# Nanobody substitutions against a Flavobacteriales lipocalin-like domain-containing protein

Target, a lipocalin-like domain-containing protein from Flavobacteriales: MKYLTTLIVLLVLNTDSNFDYKKLIGTWSRKSIANTKDTGVFIFKSDSTASFEVRKANTDNLIAGMTGPYSILKSKGILKVTMLGKEKTFKIIKLSQDTLTFTNVTENKEAQTFVRSK

Starting nanobody (numbered sequentially, not by an antibody scheme): QLQLVETGGGLVKPGGSLRLSCVVSGFTLSSYAMAWVRQAPGKELEWVSSIESFSGFIYYEDSVKGRFTISTDNAKNTLYLQMSSLKPEDTAVYYCARYDFKDFDELIIHWGQGTQVTVSS

The predicted pose of the binder on its target:
Amino acid sequence: MKYLTTLIVLLVLNTDSNFDYKKLIGTWSRKSIANTKDTGVFIFKSDSTASFEVRKANTDNLIAGMTGPYSILKSKGILKVTMLGKEKTFKIIKLSQDTLTFTNVTENKEAQTFVRSK
Amino acid sequence: QLQLVETGGGLVKPGGSLRLSCVVSGFTLSSYAMAWVRQAPGKELEWVSSIESFSGFIYYEDSVKGRFTISTDNAKNTLYLQMSSLKPEDTAVYYCARYDFKDFDELIIHWGQGTQVTVSS
């Protein structure tokens, strides 16, 4: 019991914020945003700007876009993105070469998973 | 009561110019990403241009770059599309659109009624 409890705590702490944050740079896509089959695309640049685009599923035409600054509190795995003058705060759950998963810490919503695009 | 009303369409010869206007009510223009989207006869909707008034970022579809200019007048709650060097391929109904993003996992688009642009000899 004691060692099992210790292991669970260590596993949770070990996965909370210990990521290679250089992997965030690049382009990430998620299909079927909201009630559509359109694609959401996050782009994180090394100059600390991010873009979010919505692209039509069958033509890849850009139908919406926004850009703004982002920052990362690496010790906590917190990603902050500001667009249209509004700051959104996310907790990074997974960041690998091909997968980015985060949750919105300001609203009670399911985690969002993005896959790296080319 | 949210409204988007497009005006300024018409018939113009190739090489001509038009300025489209979209007067909005029920919301503050500078708080949203705004776009022009068009639909040619028998074609799918095609995004033309978008603007984020707060950040100043502007995007154009490749075929209109250098010919079309998107802008806003926030005091008049009006979105504009200045079109020049018009081609027959630009013939379409042009819609003003407001994008409503919720946490980057939901997009709702509010459309105007559209204004017809016809480019023909």

All structures here were modeled, so every effect on binding is a prediction rather than a measurement.

## Side chains across the three CDRs

The first mutant, F to M at position 104 in the binder's CDR3, was expected to hurt binding. Methionine kept the site hydrophobic but traded a flat, rigid ring for a flexible chain. Neither version could be placed reliably on the target, so no specific contact explained the loss. The starting design remained the parent sequence.

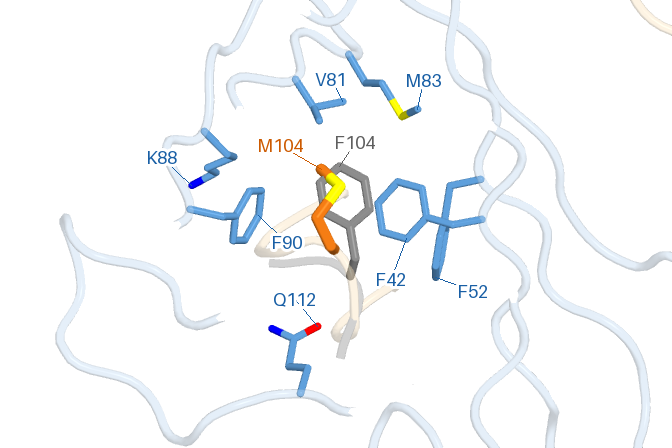
F to M at position 104 near target F42, F52, M83 and F90, with the old side chain gray, the new one orange and target residues blue. Dashes in these pictures mark polar contacts in a single prediction; the text follows the consensus of the predictions, so the two can differ.

In CDR1, S to T at position 31 was expected to make little difference. Threonine kept the hydroxyl and added only a methyl group. The binding mode stayed uncertain, and the substitution was not carried forward.

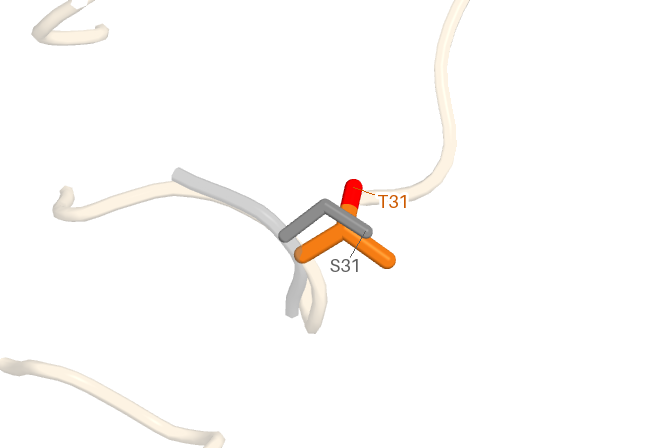
S to T at position 31, with no target residue near enough to draw.

F to L at position 57, in CDR2, was also predicted to be neutral and was left out. The side chain became smaller and lost its aromatic ring, but without a dependable model of the complex, this said little about what the position needed.

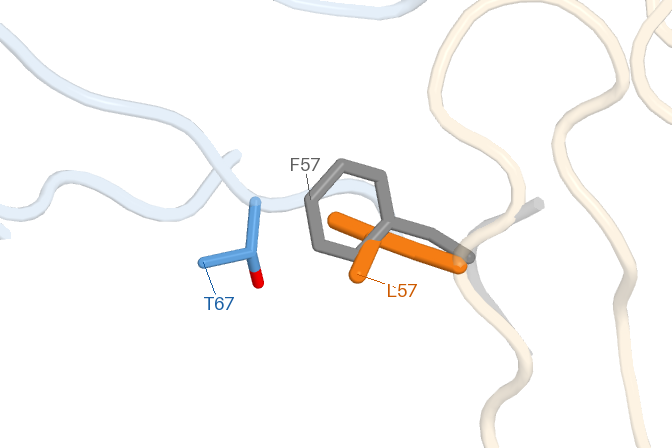
F to L at position 57 near target T67, with the old binder overlaid on the new pose.

Combining F to V at position 54 with S to Q at position 55 was expected neither to help nor to hurt. One CDR2 side chain shrank while its neighbor grew into a longer amide. The nanobody still had no well-defined placement, and the parent sequence stood.

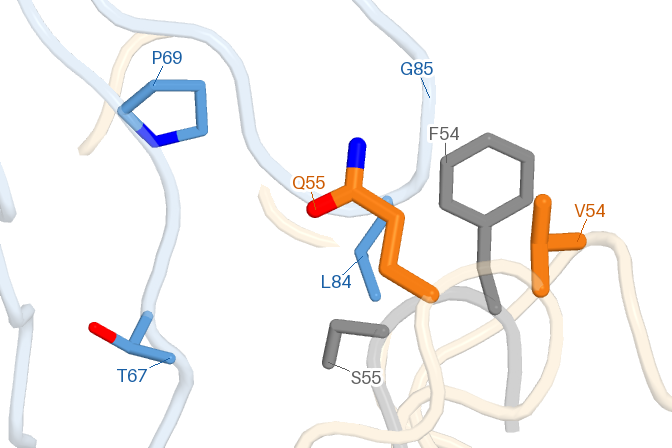
F to V at position 54 and S to Q at position 55, with target T67, P69, L84 and G85.

The mutant with Y to S at position 59 and F to R at position 104 was expected to hurt, and was dropped. It removed a ring from both CDR2 and CDR3 and added a positive charge. Lost hydrophobic surface was a plausible cause, though there were no trustworthy contacts to check this against.

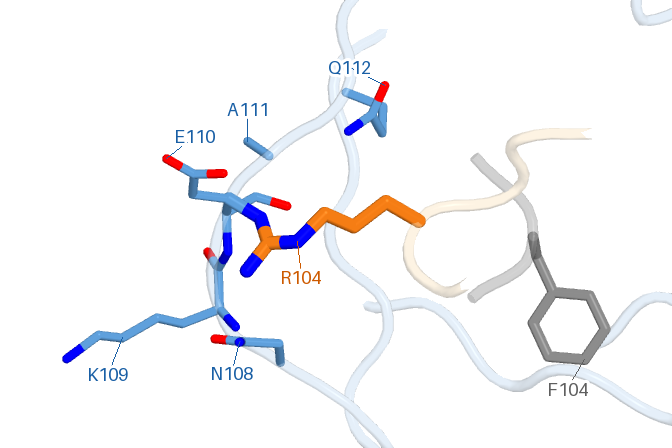
F to R at position 104 near target N108 through Q112, with the old binder overlaid on the new pose.

No real change was expected from F to R at position 54 plus F to Y at position 57. Both made CDR2 more polar, but the orientation on the target remained unresolved, and neither was kept.

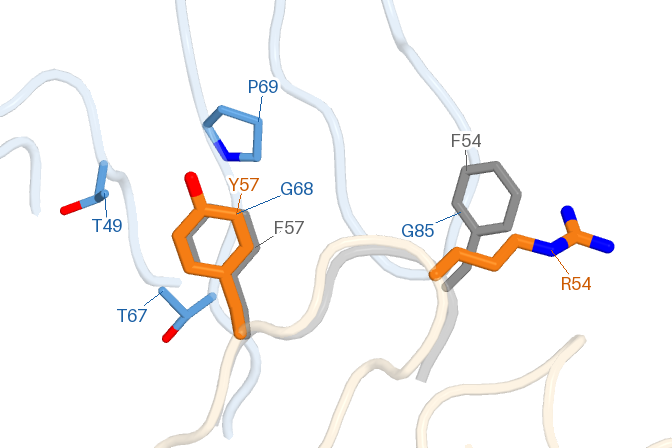
F to R at position 54 and F to Y at position 57 near target T49, T67, P69 and G85, with the old binder overlaid on the new pose.

## Around target T67 and the L84–G85 loop

E to D at position 52, together with S to G at position 55, was expected to help, and this mutant became the parent sequence. The model now showed a defined complex. Binder D52 lay against target M66 and L84 and hydrogen-bonded to the backbone of target T67, which binder G55 only grazed. Trimming both side chains may have let CDR2 approach that strand, although their contributions could not be separated.

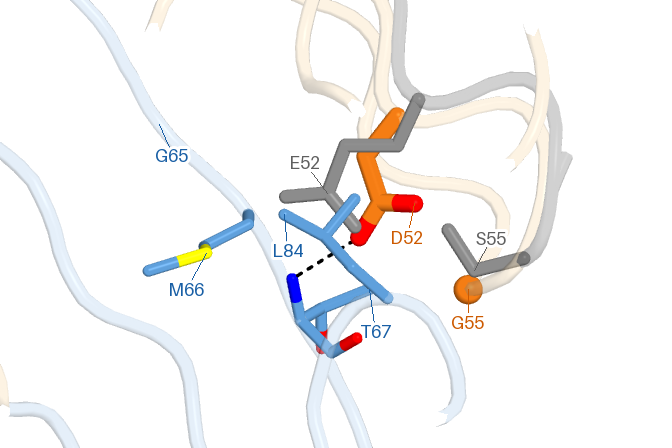
E to D at position 52 and S to G at position 55, with target G65, M66, T67 and L84.

The next mutant, S to R at position 31 with F to Y at position 54, was expected to help further, and both substitutions were carried forward. Binder S31 had only brushed target L84, whereas R31 hydrogen-bonded to the backbone of target L84 and G85 and rested against G85. Binder Y54 covered those same loop residues, as phenylalanine had, while binder F57 lost its contact with target E53. Arginine's reach suits an exposed backbone, but the gain belonged to the pair.

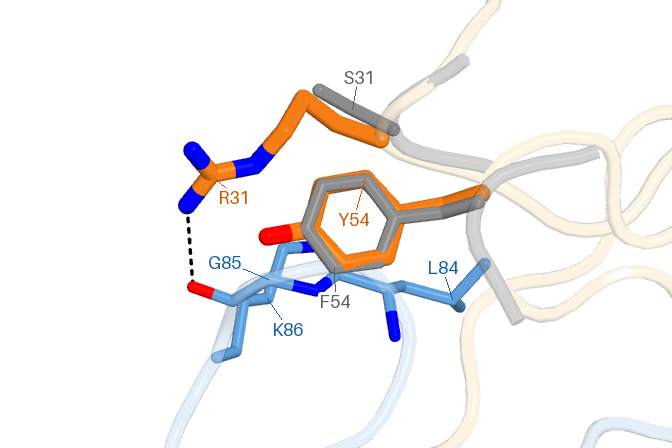
S to R at position 31 and F to Y at position 54, with target L84, G85 and K86.

Pairing R to S at position 31 with K to F at position 102 was expected to hurt. The CDR1 hydrogen bonds to the target loop vanished, and binder F102 found no stable partner where lysine had skimmed target K109. The nanobody also shifted: its D52 left target M66, and its F57 moved from target L62 and G65 to T67. With so much rearranged, neither substitution could take the blame alone, and the parent sequence was retained.

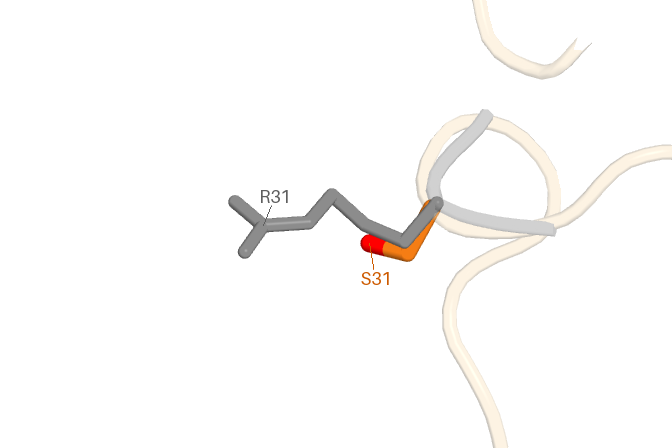
R to S at position 31, with the old binder overlaid on the new pose and no target residue near enough to draw.

## Target L62–A64 and the surrounding face

On its own, Y to L at position 99 in CDR3 was expected to help, and it entered the parent sequence. Tyrosine had contacted target I63 and A64 and hydrogen-bonded to the I63 backbone, while leucine hardly reached A64. However, binder S50 now made a hydrogen bond to that backbone and sat against target A64. Binder F57 also regained target E53, though binder D103 lost target F90. The smaller residue probably gave CDR2 room to settle, showing how a position can contribute while touching less.

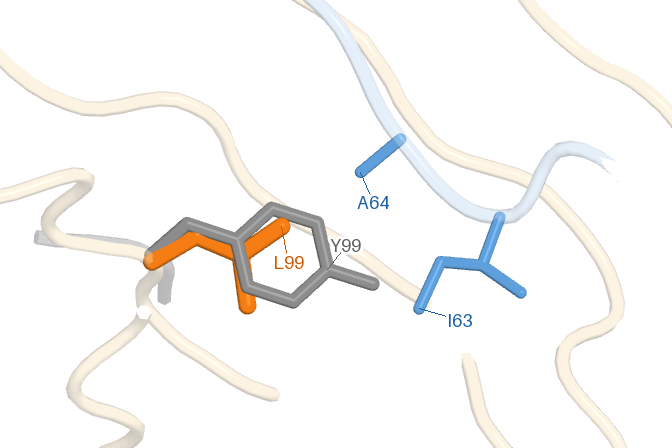
Y to L at position 99, with target I63 and A64.

S to K at position 50 plus F to M at position 104 was expected to hurt badly, and was discarded. No reliable binding mode survived. In the parent sequence, binder S50 fitted against target I63 and A64, where lysine would probably be crowded. Binder F104 sat in a largely hydrophobic pocket formed by target F42, F52, M66, V81, M83, K88 and F90. Methionine had already been unfavorable there alone, so both substitutions may have contributed.

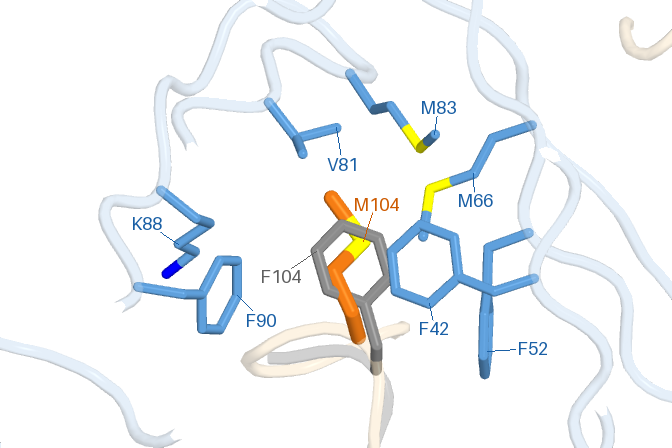
F to M at position 104, with target F42, F52, M66, V81, M83, K88 and F90.

Back in CDR1, R to W at position 31 with Y to E at position 32 was expected to hurt. Binder R31 had hydrogen-bonded to the target G85 backbone and, through its own backbone, to target K86. Binder Y32 had lightly touched target L84 and K86. Neither replacement held a lasting contact, and binder Y54 lost target L84 as binder A33 gained it. CDR1 appeared to have loosened its hold on this edge, and the pair was set aside.

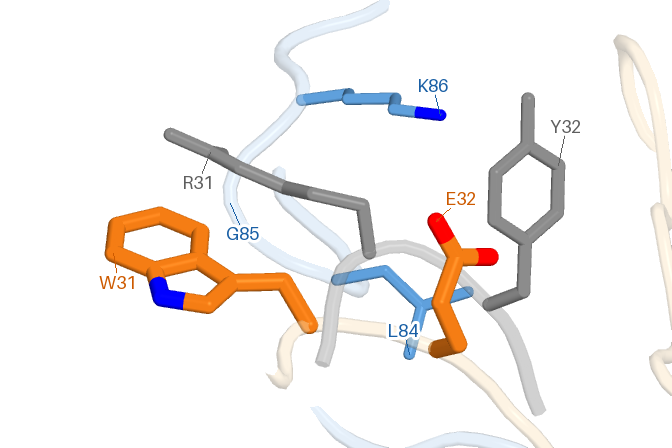
R to W at position 31 and Y to E at position 32, with target L84, G85 and K86.

The mutant carrying Y to N at position 59 and E to L at position 106 was expected to hurt severely. It could no longer be positioned with confidence and was not kept. Binder Y59 had lain across target L62 and I63 while hydrogen-bonding to the L62 backbone, a combination asparagine was probably too short to reproduce. Binder E106 had made only a glancing contact with target N35, so losing the tyrosine was the likelier cause, though it was not isolated.

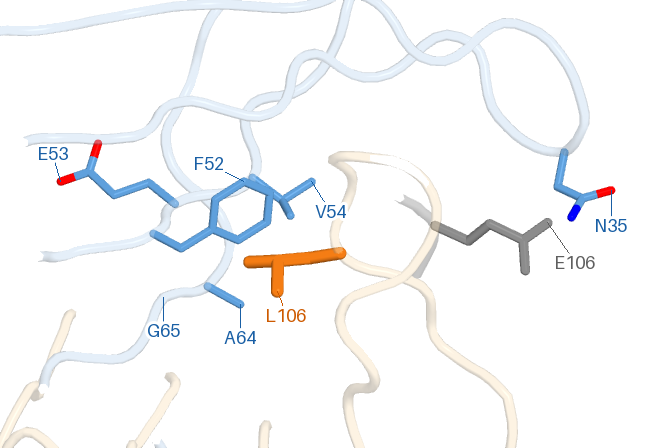
E to L at position 106 near target N35, F52, E53 and V54, with the mutant overlaid on the earlier design's pose.

## The charged residues of CDR3

D to T at position 103 and D to H at position 105 were together expected to hurt. Binder D103 had formed salt bridges with target K88 and K109 and hydrogen bonds with target N104 and Q112, while binder D105 had paired with target R30. Threonine made no persistent contact, and histidine just reached target E107. The nanobody shifted, losing the hydrogen bonds of its R31 and S50. The salt bridges seemingly outweighed any repulsion between binder D103 and target E107, and both aspartates stayed.

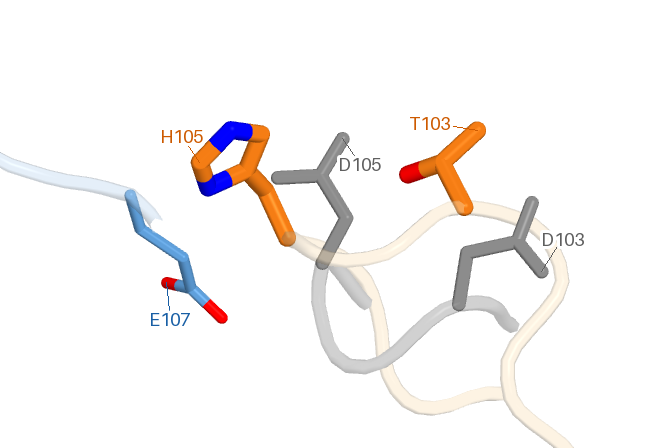
D to T at position 103 and D to H at position 105 near target E107, with the old binder overlaid on the new pose.

## The CDR2 surface and the neighboring pocket

Y to Q at position 54 was expected to leave binding about the same. Glutamine kept the contact with target L84 but not G85. Elsewhere, binder R31 gained packing against target K86, and binder D103 lost its hydrogen bond to target N104. A ring therefore seemed unnecessary here, although the parent sequence kept its tyrosine.

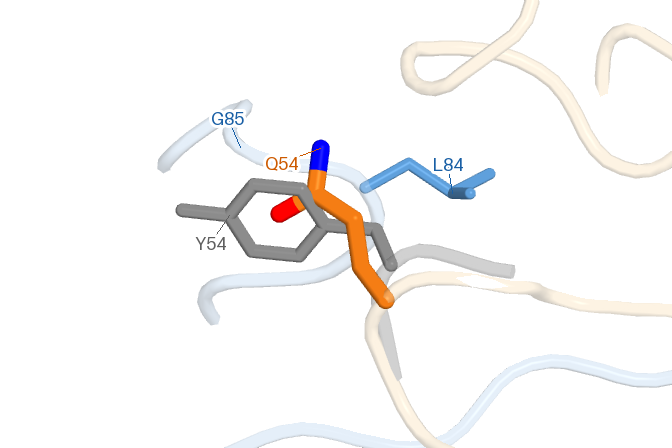
Y to Q at position 54, with target L84 and G85.

Combining S to D at position 50 with L to V at position 107 was expected to hurt a great deal, and neither was retained. Binder D50 lacked serine's hydrogen bond and only skirted target I63, A64 and G65, while binder R31 lost its bonds to target G85 and K86. Binder position 107 made marginal contacts before and after. A carboxylate cannot donate a hydrogen bond as a hydroxyl can, and it is costly to bury, which made position 50 the stronger suspect.

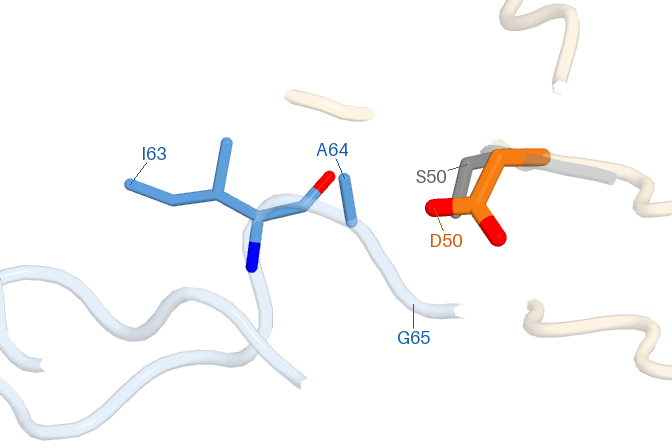
S to D at position 50, with target I63, A64 and G65.

R to S at position 31 alongside F to Y at position 57 was expected to have little net effect, leaving the parent sequence unchanged. Binder S31 lost target G85 but kept the main-chain hydrogen bond to target K86. Binder Y57 gave up target L62 and A64, reached T67 and hydrogen-bonded to E53. A gain may have offset a loss, or both substitutions may simply have been tolerated.

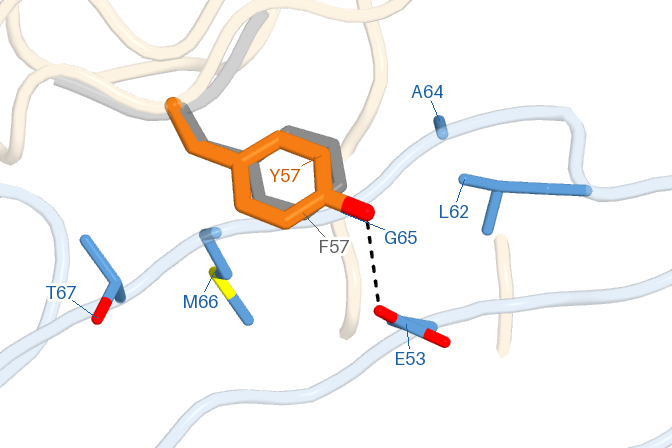
F to Y at position 57, with target E53, L62 and A64 through T67.

By itself, F to L at position 104 was expected to hurt, and it was not adopted. Leucine still touched target F42, F52 and F90, and its backbone hydrogen-bonded to target R30, but it lost target M66, V81, M83 and K88. Neighboring binder D103 also shed contacts. Together with the methionine result, this suggested that the pocket needed the ring's size and shape as well as its hydrophobicity.

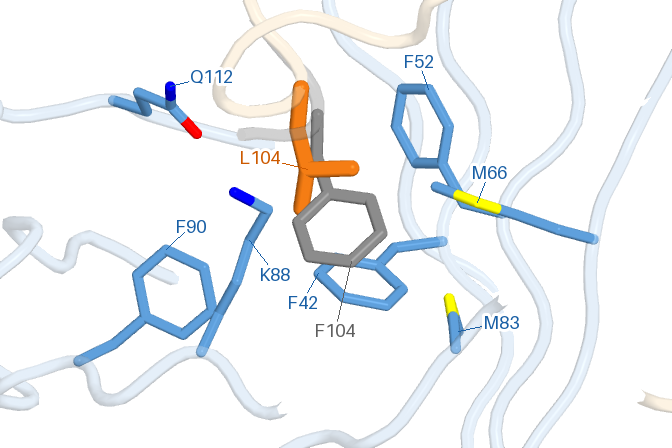
F to L at position 104, with target F42, F52, M66, M83, K88 and F90.

F to L at position 57 with E to Q at position 106 was expected to hurt, so the parent sequence stood. Binder L57 contacted target G65, M66 and T67 but no longer reached E53, L62 or A64. Binder Q106 rested on target A34, where glutamate had grazed N35. Narrower coverage by leucine was a plausible cause. Its earlier neutral result came without a defined binding mode, but a role for position 106 could not be excluded.

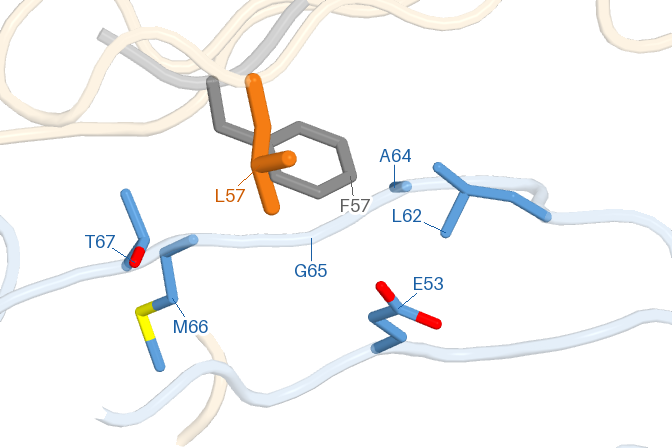
F to L at position 57, with target E53, L62 and A64 through T67.

## What the target wants from a binder

The best design overall: QLQLVETGGGLVKPGGSLRLSCVVSGFTLSRYAMAWVRQAPGKELEWVSSIDSYGGFIYYEDSVKGRFTISTDNAKNTLYLQMSSLKPEDTAVYYCARLDFKDFDELIIHWGQGTQVTVSS

It carried S to R at position 31, E to D at position 52, F to Y at position 54, S to G at position 55 and Y to L at position 99. Together these were expected to help greatly relative to the start, with moderate confidence in the modeled interface.

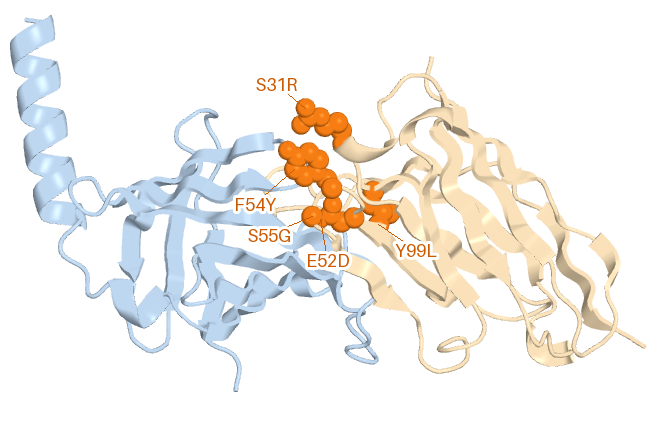
The final complex, with the target pale blue, the binder pale orange and side chains that differ from the start shown as orange spheres.

In CDR3, the predictions favored an aromatic anchor flanked by acids: binder F104 in the hydrophobic pocket, with binder D103 and D105 facing target K88, K109 and R30. Binder F101 and framework W47 added packing, though neither was varied.

Along target L62 to T67, they favored small hydrogen-bonding residues at binder positions 50 and 52, glycine at 55, aromatic rings at 57 and 59, and leucine over tyrosine at 99. Much of this recognition used the target's backbone, so close fit appeared to matter. The edge was more forgiving: binder position 54 accepted glutamine, and arginine at 31 could give way to serine when position 57 was tyrosine.

The clearest thing to avoid was replacing binder F104 with methionine or leucine. Paired substitutions also argued against a charge at position 50, a short side chain at 59 and removal of the aspartates on either side of the anchor.